Q: The target is a HEPN domain-containing protein from the TACK group.

Target sequence: MSGERVNVLKRRSEDFLKLAKELIDRKMLDIASFSVHQACQLRIKASLLRLTGSIPRTHGIRELMGLLANSLEEEGFKQLAEDVRDFVKRYRDTLIDVEYSYTESRYGLASLPQSTVNRMVGVAEELFKFLEGAEKYVLG

Starting nanobody, numbered sequentially: QVQLQESGGGLVQAGGSLRLSCAASGNIDSALLMGWYRQAPGKEREFVAGIYDELIFYADSVKGRFTISRDNAKNTVYLQMNSLKPEDTAVYYCAAIDPSSYSIYWGQGTQVTVSS

Predicted starting complex, target first:
Amino acid sequence: MSGERVNVLKRRSEDFLKLAKELIDRKMLDIASFSVHQACQLRIKASLLRLTGSIPRTHGIRELMGLLANSLEEEGFKQLAEDVRDFVKRYRDTLIDVEYSYTESRYGLASLPQSTVNRMVGVAEELFKFLEGAEKYVLG
Amino acid sequence: QVQLQESGGGLVQAGGSLRLSCAASGNIDSALLMGWYRQAPGKEREFVAGIYDELIFYADSVKGRFTISRDNAKNTVYLQMNSLKPEDTAVYYCAAIDPSSYSIYWGQGTQVTVSS
Repeated sequence: MSGERVNVLKRRSEDFLKLAKELIDRKMLDIASFSVHQACQLRIKASLLRLTGSIPRTHGIRELMGLLANSLEEEGFKQLAEDVRDFVKRYRDTLIDVEYSYTESRYGLASLPQSTVNRMVGVAEELFKFLEGAEKYVLG
Repeated sequence: QVQLQESGGGLVQAGGSLRLSCAASGNIDSALLMGWYRQAPGKEREFVAGIYDELIFYADSVKGRFTISRDNAKNTVYLQMNSLKPEDTAVYYCAAIDPSSYSIYWGQGTQVTVSS
């Protein structure tokens, strides 16, 4: 059950990232930004499921990354946990934008310019690469 | 293949309320991202509200006045529009997006007209 559930989350996260790019091309920036949030959230949850056996209920990207860092540290991967925290610090402003594209965001989707949504996609791509490398290091 | 059928548009005086419905039918394998767009004469189509699973989001211009909801048993999405303004006059389109196939489906639109 565990490997199949992780793969489902990863595939869905990849689908949402690809969807975001398609929606940007169609000028549907509101839904594109939401799709980036879904991609990031699902991808981090896939890593957490693989490492801990459970999926947190939270939707905040930085909170999920914090939980990931804590789990890595508990398993003895201190440097990798610091790398996770450094990722969050490096991309803080864009991750905040990704979080605000979620429900109850104070910014209307019409207030996000295309350049901002493009940056969100870019950070999501970096996140996917980072998490893939982290999983290979831990499990490999 | 997803078909969307909208209903509930009409003419209403400013300050009034309308409730739009959008029923999705067809071959639906996964949860759809559903929502509402609108297009006023001479303007580009703009986002109004969306729902995916338990997640809901709104355009700033309708926050606090409009409520989106979904009946999963019927694959139907609702838009409750309160405190309507003449600026809300538009054709309202239901949209559904299948994240697994990247397919985007549109309804035919329903006219909402808010008179002063």

A: All structures and outcomes here are computed predictions, and none has been measured.

Q: What does Y52Q+P99M+Y102N do in the first round?

A: Predicted affinity falls sharply, and the variant has no reliable pose. In the starting binder, CDR2 Tyr52 lies against the target's Phe16 and Phe34, and CDR3 Pro99 meets Phe16. Binder Tyr102, also in CDR3, hydrogen-bonds to target Asp15 and rests on Lys18 and Leu19. Losing both aromatic rings may be costly, but no single substitution can be blamed.

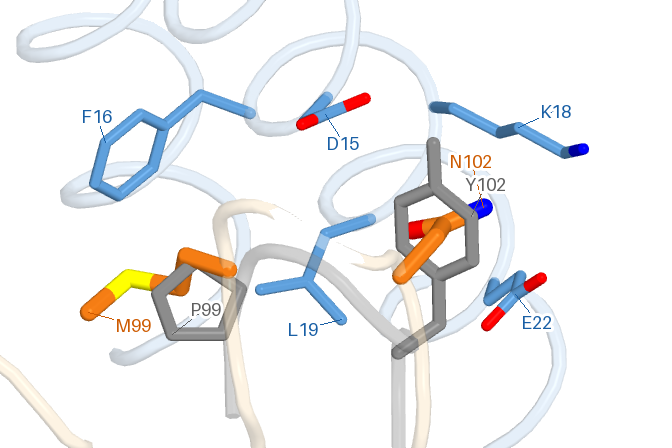
Y102N and P99M are shown near target Asp15, Phe16, Lys18 and Leu19, with old side chains gray, new ones orange and target residues blue. These views use one predicted model apiece and draw its polar contacts as dashes; the text counts only contacts that most of the models share.

Q: How does I56V fare?

A: Predicted affinity rises, making this the running best. Ile56 in CDR2 only grazes the target's Glu104, and the smaller valine grazes its Tyr102 and Thr103. Such faint contacts do not explain the gain.

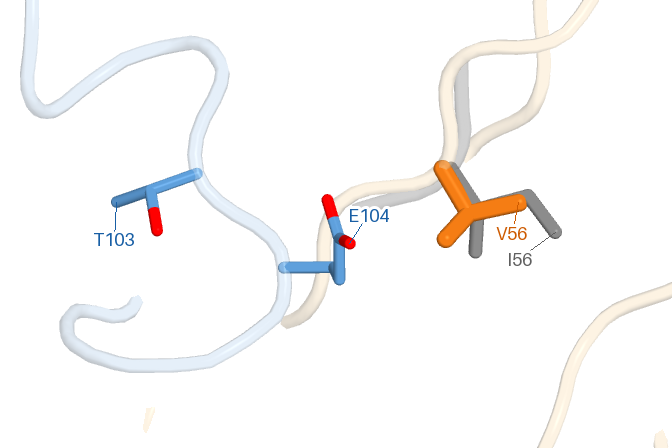
I56V is shown near target Thr103 and Glu104.

Q: Building on that, what about L33F+V56I+Y58H?

A: The modelled interaction gets much weaker, with no dependable pose. Leu33 in CDR1 had nestled against target Ile31 and Phe34, where phenylalanine may be too bulky. However, the variant also undoes the valine gain and replaces CDR2 Tyr58, which had no lasting contact, so the cause is unresolved.

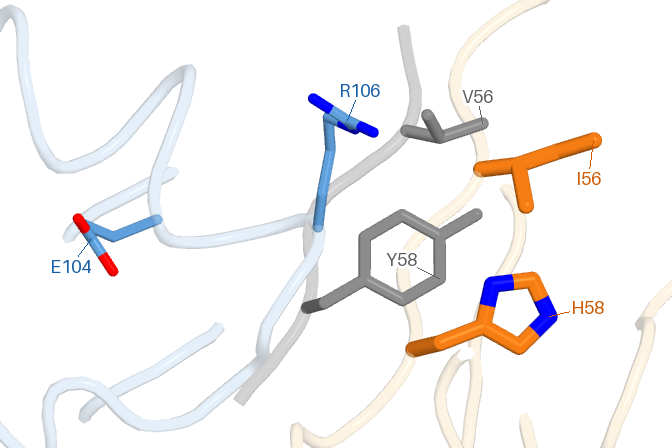
Y58H and V56I are shown near target Glu104 and Arg106.

Q: And I97R?

A: It comes out far behind in the prediction. Ile97 in CDR3 sits against the target's Leu19 and Ile31. The variant cannot be placed with confidence, but a long, charged side chain probably suits that greasy patch poorly.

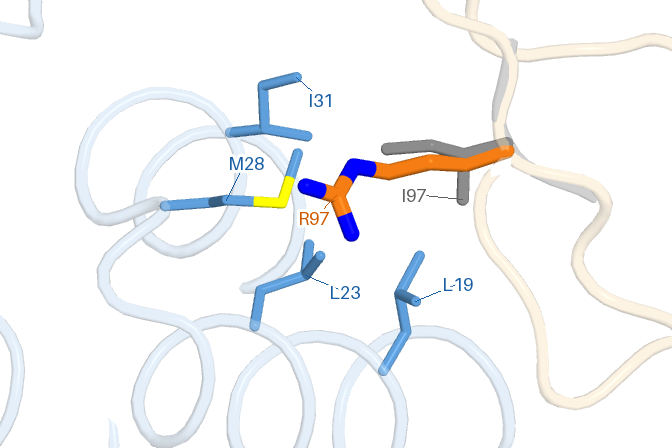
I97R, laid onto the earlier design's pose, is shown with target Leu19, Leu23, Met28 and Ile31.

Q: What happens with L33Q?

A: Predicted affinity decreases steeply, and the pose becomes uncertain. Glutamine brings a polar amide where leucine touched target Ile31 and Phe34. Neither side chain can hydrogen-bond to it, which suggests this position needs to stay nonpolar.

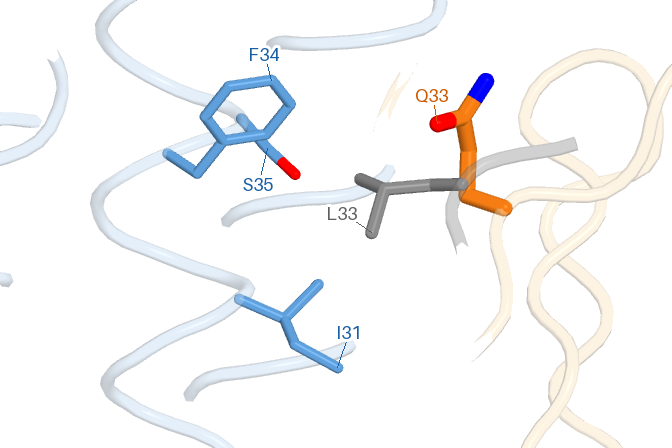
L33Q is shown with target Ile31, Phe34 and Ser35.

Q: What about F57Y+Y58K+P99A?

A: Predicted affinity is lower. In CDR2, Tyr57 keeps phenylalanine's contact with target Phe34 and also reaches the target's Tyr102 and Leu109, while Lys58 brushes Gly108 and Leu109. Ala99 still meets target Phe16. These contacts do not account for the decline or single out a substitution.

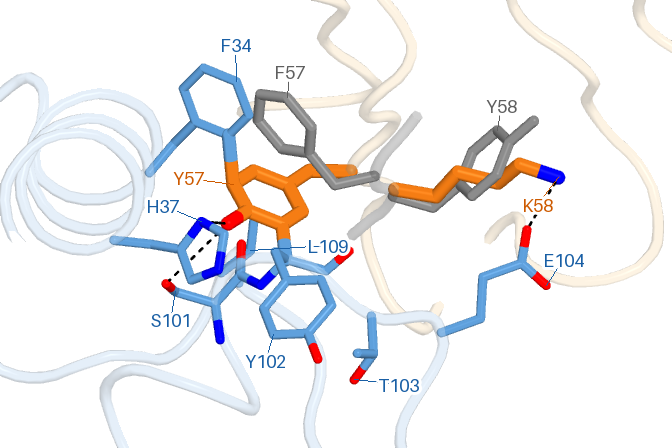
F57Y and Y58K are shown with target residues including Phe34, Tyr102 and Leu109.

Q: What does Y102R do in the binder?

A: The modelled interaction gets stronger, and the running best now carries Val56 and Arg102. Arginine gives up tyrosine's hydrogen bond to target Asp15, keeps contact with Lys18 and Leu19, and forms a salt bridge with Glu22. Its positive charge plausibly suits the acidic residues here, despite the like charge of target Lys18 nearby.

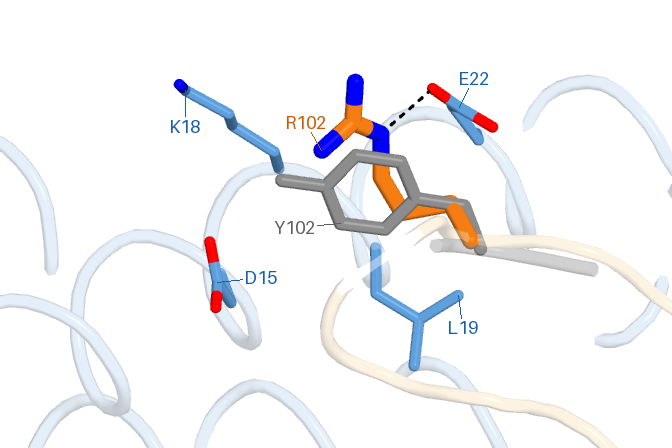
Y102R is shown with target Asp15, Lys18, Leu19 and Glu22.

Q: And R102M at the same position?

A: Predicted affinity falls. Methionine still lies along target Lys18 and Leu19 and avoids the repulsion, but it loses Glu22. A long nonpolar chain apparently supplies only part of what arginine offers.

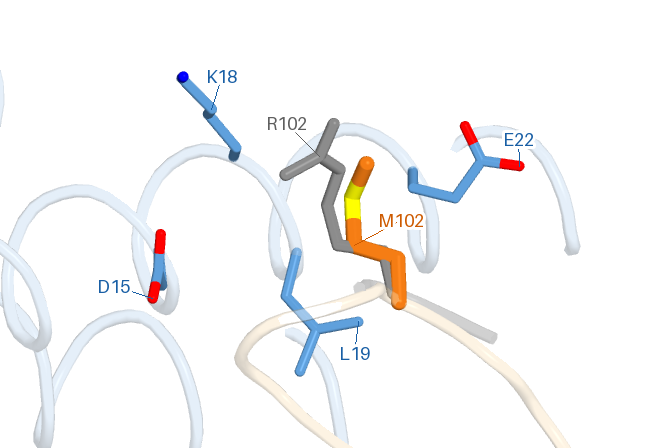
R102M is shown with target Asp15, Lys18, Leu19 and Glu22.

Q: How does V56T compare with the running best?

A: Predicted affinity is about the same, so valine stays. It skims the target's Tyr102 and Glu104, while the similarly shaped threonine skims Thr103. With so little contact, a hydroxyl seems to matter little.

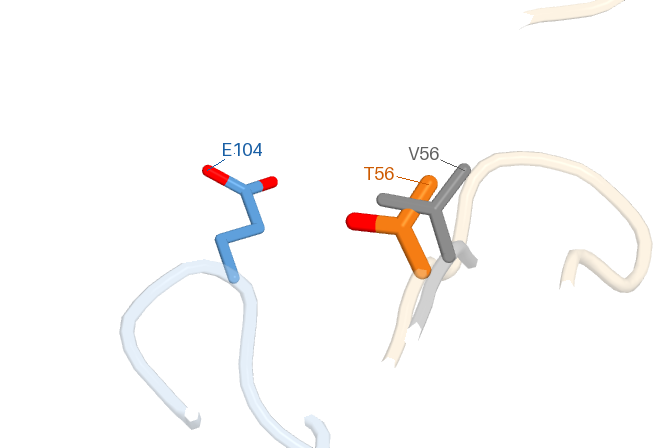
V56T is shown near target Glu104.

Q: What about F57Q?

A: This one comes out behind in the prediction. Phe57 rests on target Ile31 and Phe34. Glutamine keeps Phe34, trades Ile31 for Asp30, and hydrogen-bonds to the target backbone at Asp30 and Ser101. Those bonds may not repay the lost hydrophobic surface and the cost of pulling an amide out of water.

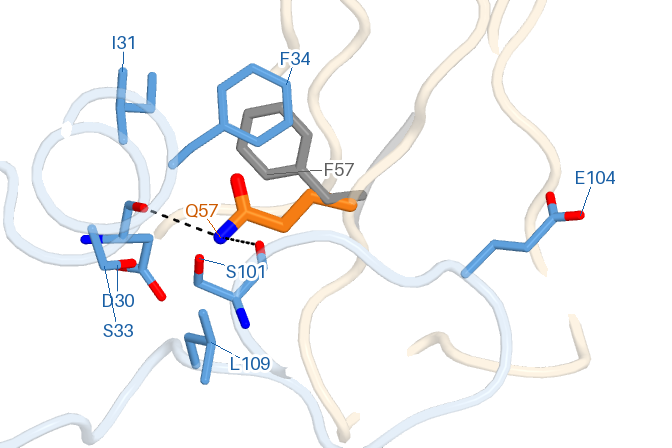
F57Q is shown with target residues including Asp30, Ile31, Phe34 and Ser101.

Q: What comes of V56H+I97S+I104Q?

A: Predicted affinity is far lower, and no trustworthy pose emerges. Binder Val56 had been peripheral, but Ile97 touched target Leu19, Leu23 and Ile31, and CDR3 Ile104 leaned on Arg26. Serine is small and polar, so losing Ile97 is a plausible cause, as with I97R, though this round does not isolate it.

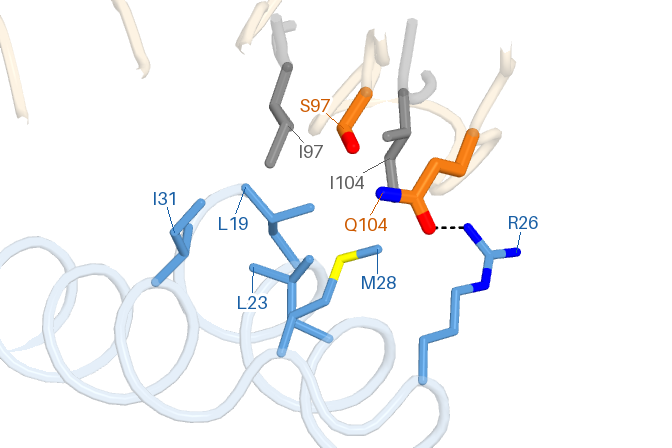
I104Q and I97S are shown with target Leu19, Leu23, Arg26, Met28 and Ile31.

Q: And L33I+L55D+F57I?

A: Predicted affinity increases, and all three join the running best. In CDR2, Leu55 touched only target Phe34. Asp55 keeps that contact, hydrogen-bonds to the target's Gln38 and Tyr102, and forms a salt bridge with Arg106. Ile33 retains target Ile31 but loses Phe34, while Ile57 retains Phe34 and exchanges Ile31 for Ser105.

The backbones of binder Val56 and Tyr58 now bond to target Ser105. Meanwhile, binder Tyr37 and Ile97 lose target Ile31, and Arg102 loses its salt bridge to Glu22. The polar network around Asp55 is an appealing explanation, but the credit belongs to the combination.

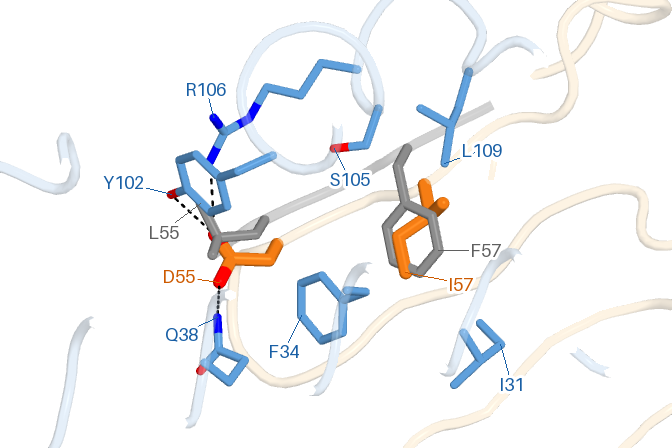
L55D and F57I are shown with target residues including Phe34, Gln38, Tyr102, Ser105 and Arg106.

Q: From there, what does Y52F+V56T+P99V do?

A: Predicted affinity holds roughly level, and the running best stands. Phe52 keeps target Phe16 and Phe34 and adds Gln38, suggesting the tyrosine hydroxyl is dispensable. Val99 keeps Phe16 but swaps Leu19 for Asp15. The pose shifts, and binder residues 56 to 58 lose contacts with target Ser105 and Arg106. Possibly in compensation, Ile33 gains the two target phenylalanines and Asp55 bonds to Gln41.

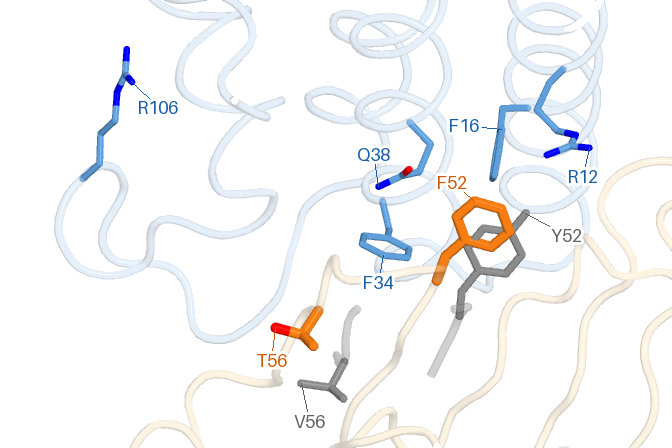
Y52F and V56T are shown with target Phe16, Phe34, Gln38 and Arg106.

Q: What about P99V+S100V+S103V in CDR3?

A: The prediction shows no real change, so none is kept. Val99 preserves proline's contacts with target Phe16 and Leu19 and adds Asp15. Position 100 only grazes Asp15 and position 103 has no stable partner, so those valines have little to bury against. Elsewhere, binder Val56 and Ile57 lose target Ser105, while Ile33 gains Phe16 and Phe34.

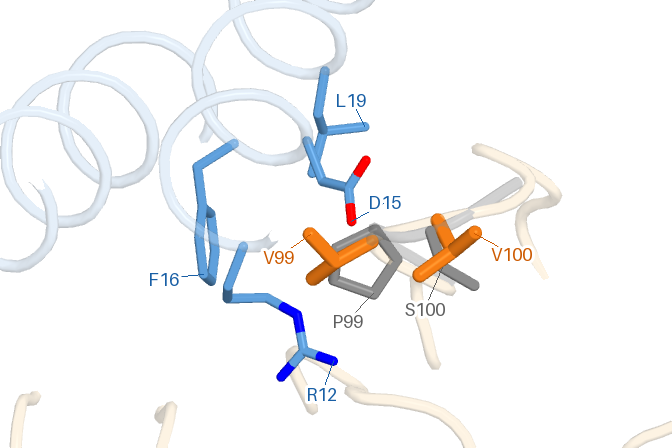
P99V and S100V are shown with target Arg12, Asp15, Phe16 and Leu19.

Q: And A31D?

A: Predicted affinity is essentially unchanged, and alanine stays. Neither residue at this CDR1 position makes a steady contact, so the charge probably faces solvent. Binder Val56 and Ile57 again lose target Ser105 as Ile33 gains Phe16 and Phe34, hinting that these arrangements are nearly equivalent.

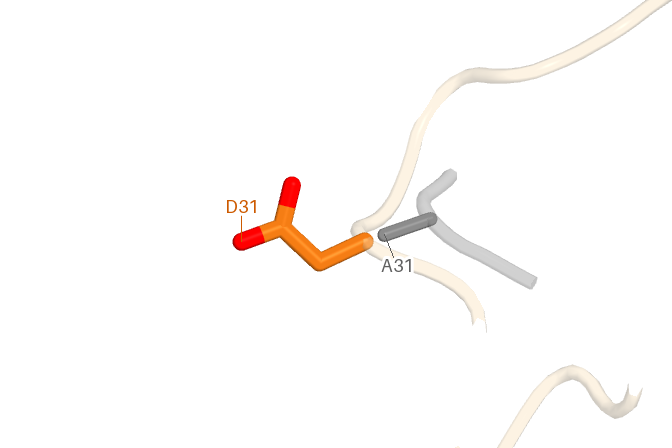
A31D is shown with no target residue close enough to draw.

Q: How does R102M fare in this background?

A: The modelled interaction gets weaker. Both side chains touch target Lys18 and Leu19, and here arginine has no salt bridge to lose. The CDR2 backbone bonds to target Ser105 disappear, but they also do so in neutral variants. The contacts leave the decline unexplained, though longer-range attraction to target Asp15 and Glu22 could favor arginine.

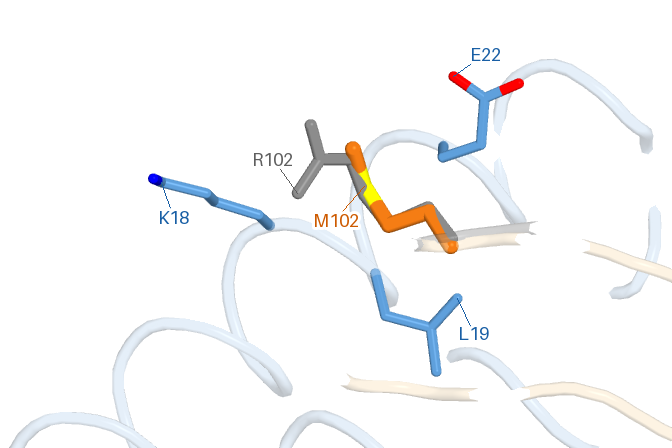
R102M is shown with target Lys18, Leu19 and Glu22.

Q: And V56T alone, in the same background?

A: It comes out about even in the prediction, so valine remains. The pose shifts, and Thr56 just brushes target Phe34, giving up valine's contacts with Ser105 and Arg106. Binder Ile57 and Tyr58 also loosen from that stretch, perhaps offset by Ile33 gaining target Phe16 and Phe34 and Tyr52 gaining Gln38.

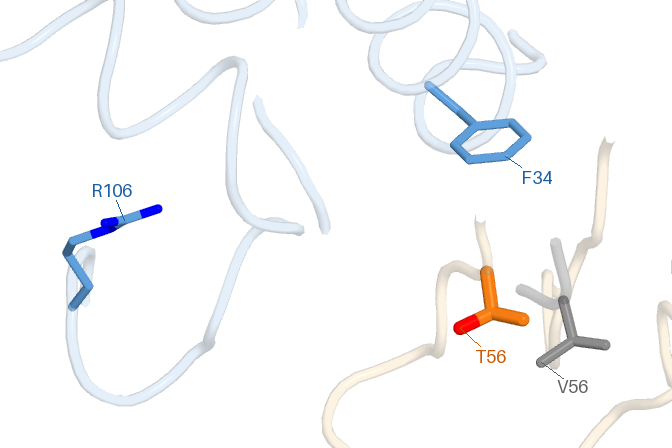
V56T is shown with target Phe34 and Arg106.

Q: What does Y52P do?

A: Predicted affinity falls a long way. Tyrosine spans target Phe16 and Phe34, whereas proline reaches only Phe34. Binder Asp55 loses Phe34 and its bond to Gln38, and Val56 loses its bond to Ser105, despite new contacts elsewhere. Proline probably both removes a useful ring and distorts CDR2.

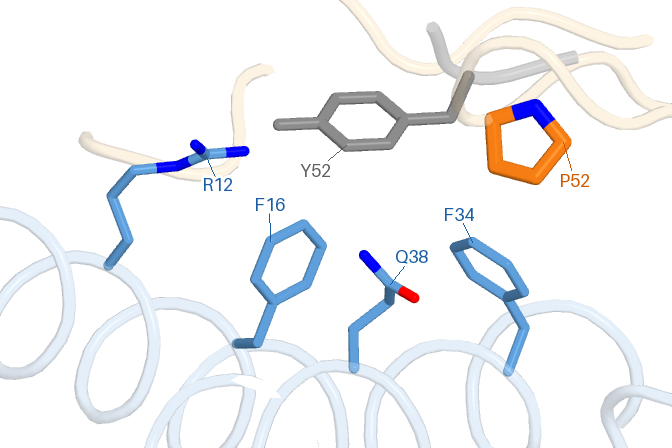
Y52P is shown with target Arg12, Phe16, Phe34 and Gln38.

Q: Which design is best overall?

A: The one from round 12, carrying L33I+L55D+I56V+F57I+Y102R. Its predicted affinity is far higher than the starting nanobody's, and its interface is modelled with confidence.

Final sequence: QVQLQESGGGLVQAGGSLRLSCAASGNIDSALIMGWYRQAPGKEREFVAGIYDEDVIYADSVKGRFTISRDNAKNTVYLQMNSLKPEDTAVYYCAAIDPSSRSIYWGQGTQVTVSS

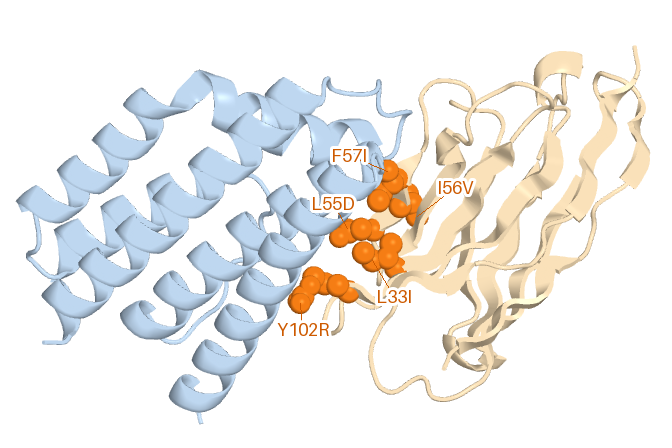
The final complex is shown with the target pale blue, the binder pale orange and side chains that differ from the start as orange spheres.

Q: What does this target want from a binder?

A: The predictions favor nonpolar cover for the target's Phe16, Leu19, Ile31 and Phe34. That means an aromatic ring at binder position 52, aliphatic side chains at 33 and 97, a hydrophobic one at 57, and proline or valine at 99. Framework Tyr37, Phe47 and Trp106 extend the cover over target Met28, Asp30 and Ile31, though none is varied here.

Around that core, they favor arginine over tyrosine or methionine at binder 102, and valine or threonine at 56. Asp55, facing the target's Gln38, Tyr102 and Arg106, is favored in combination with Ile33 and Ile57.

They argue against proline at binder 52, glutamine at 33 or 57, and arginine at 97. The substitutions tried at binder 31, 100 and 103, which have little or no contact with the target, bring no predicted gain.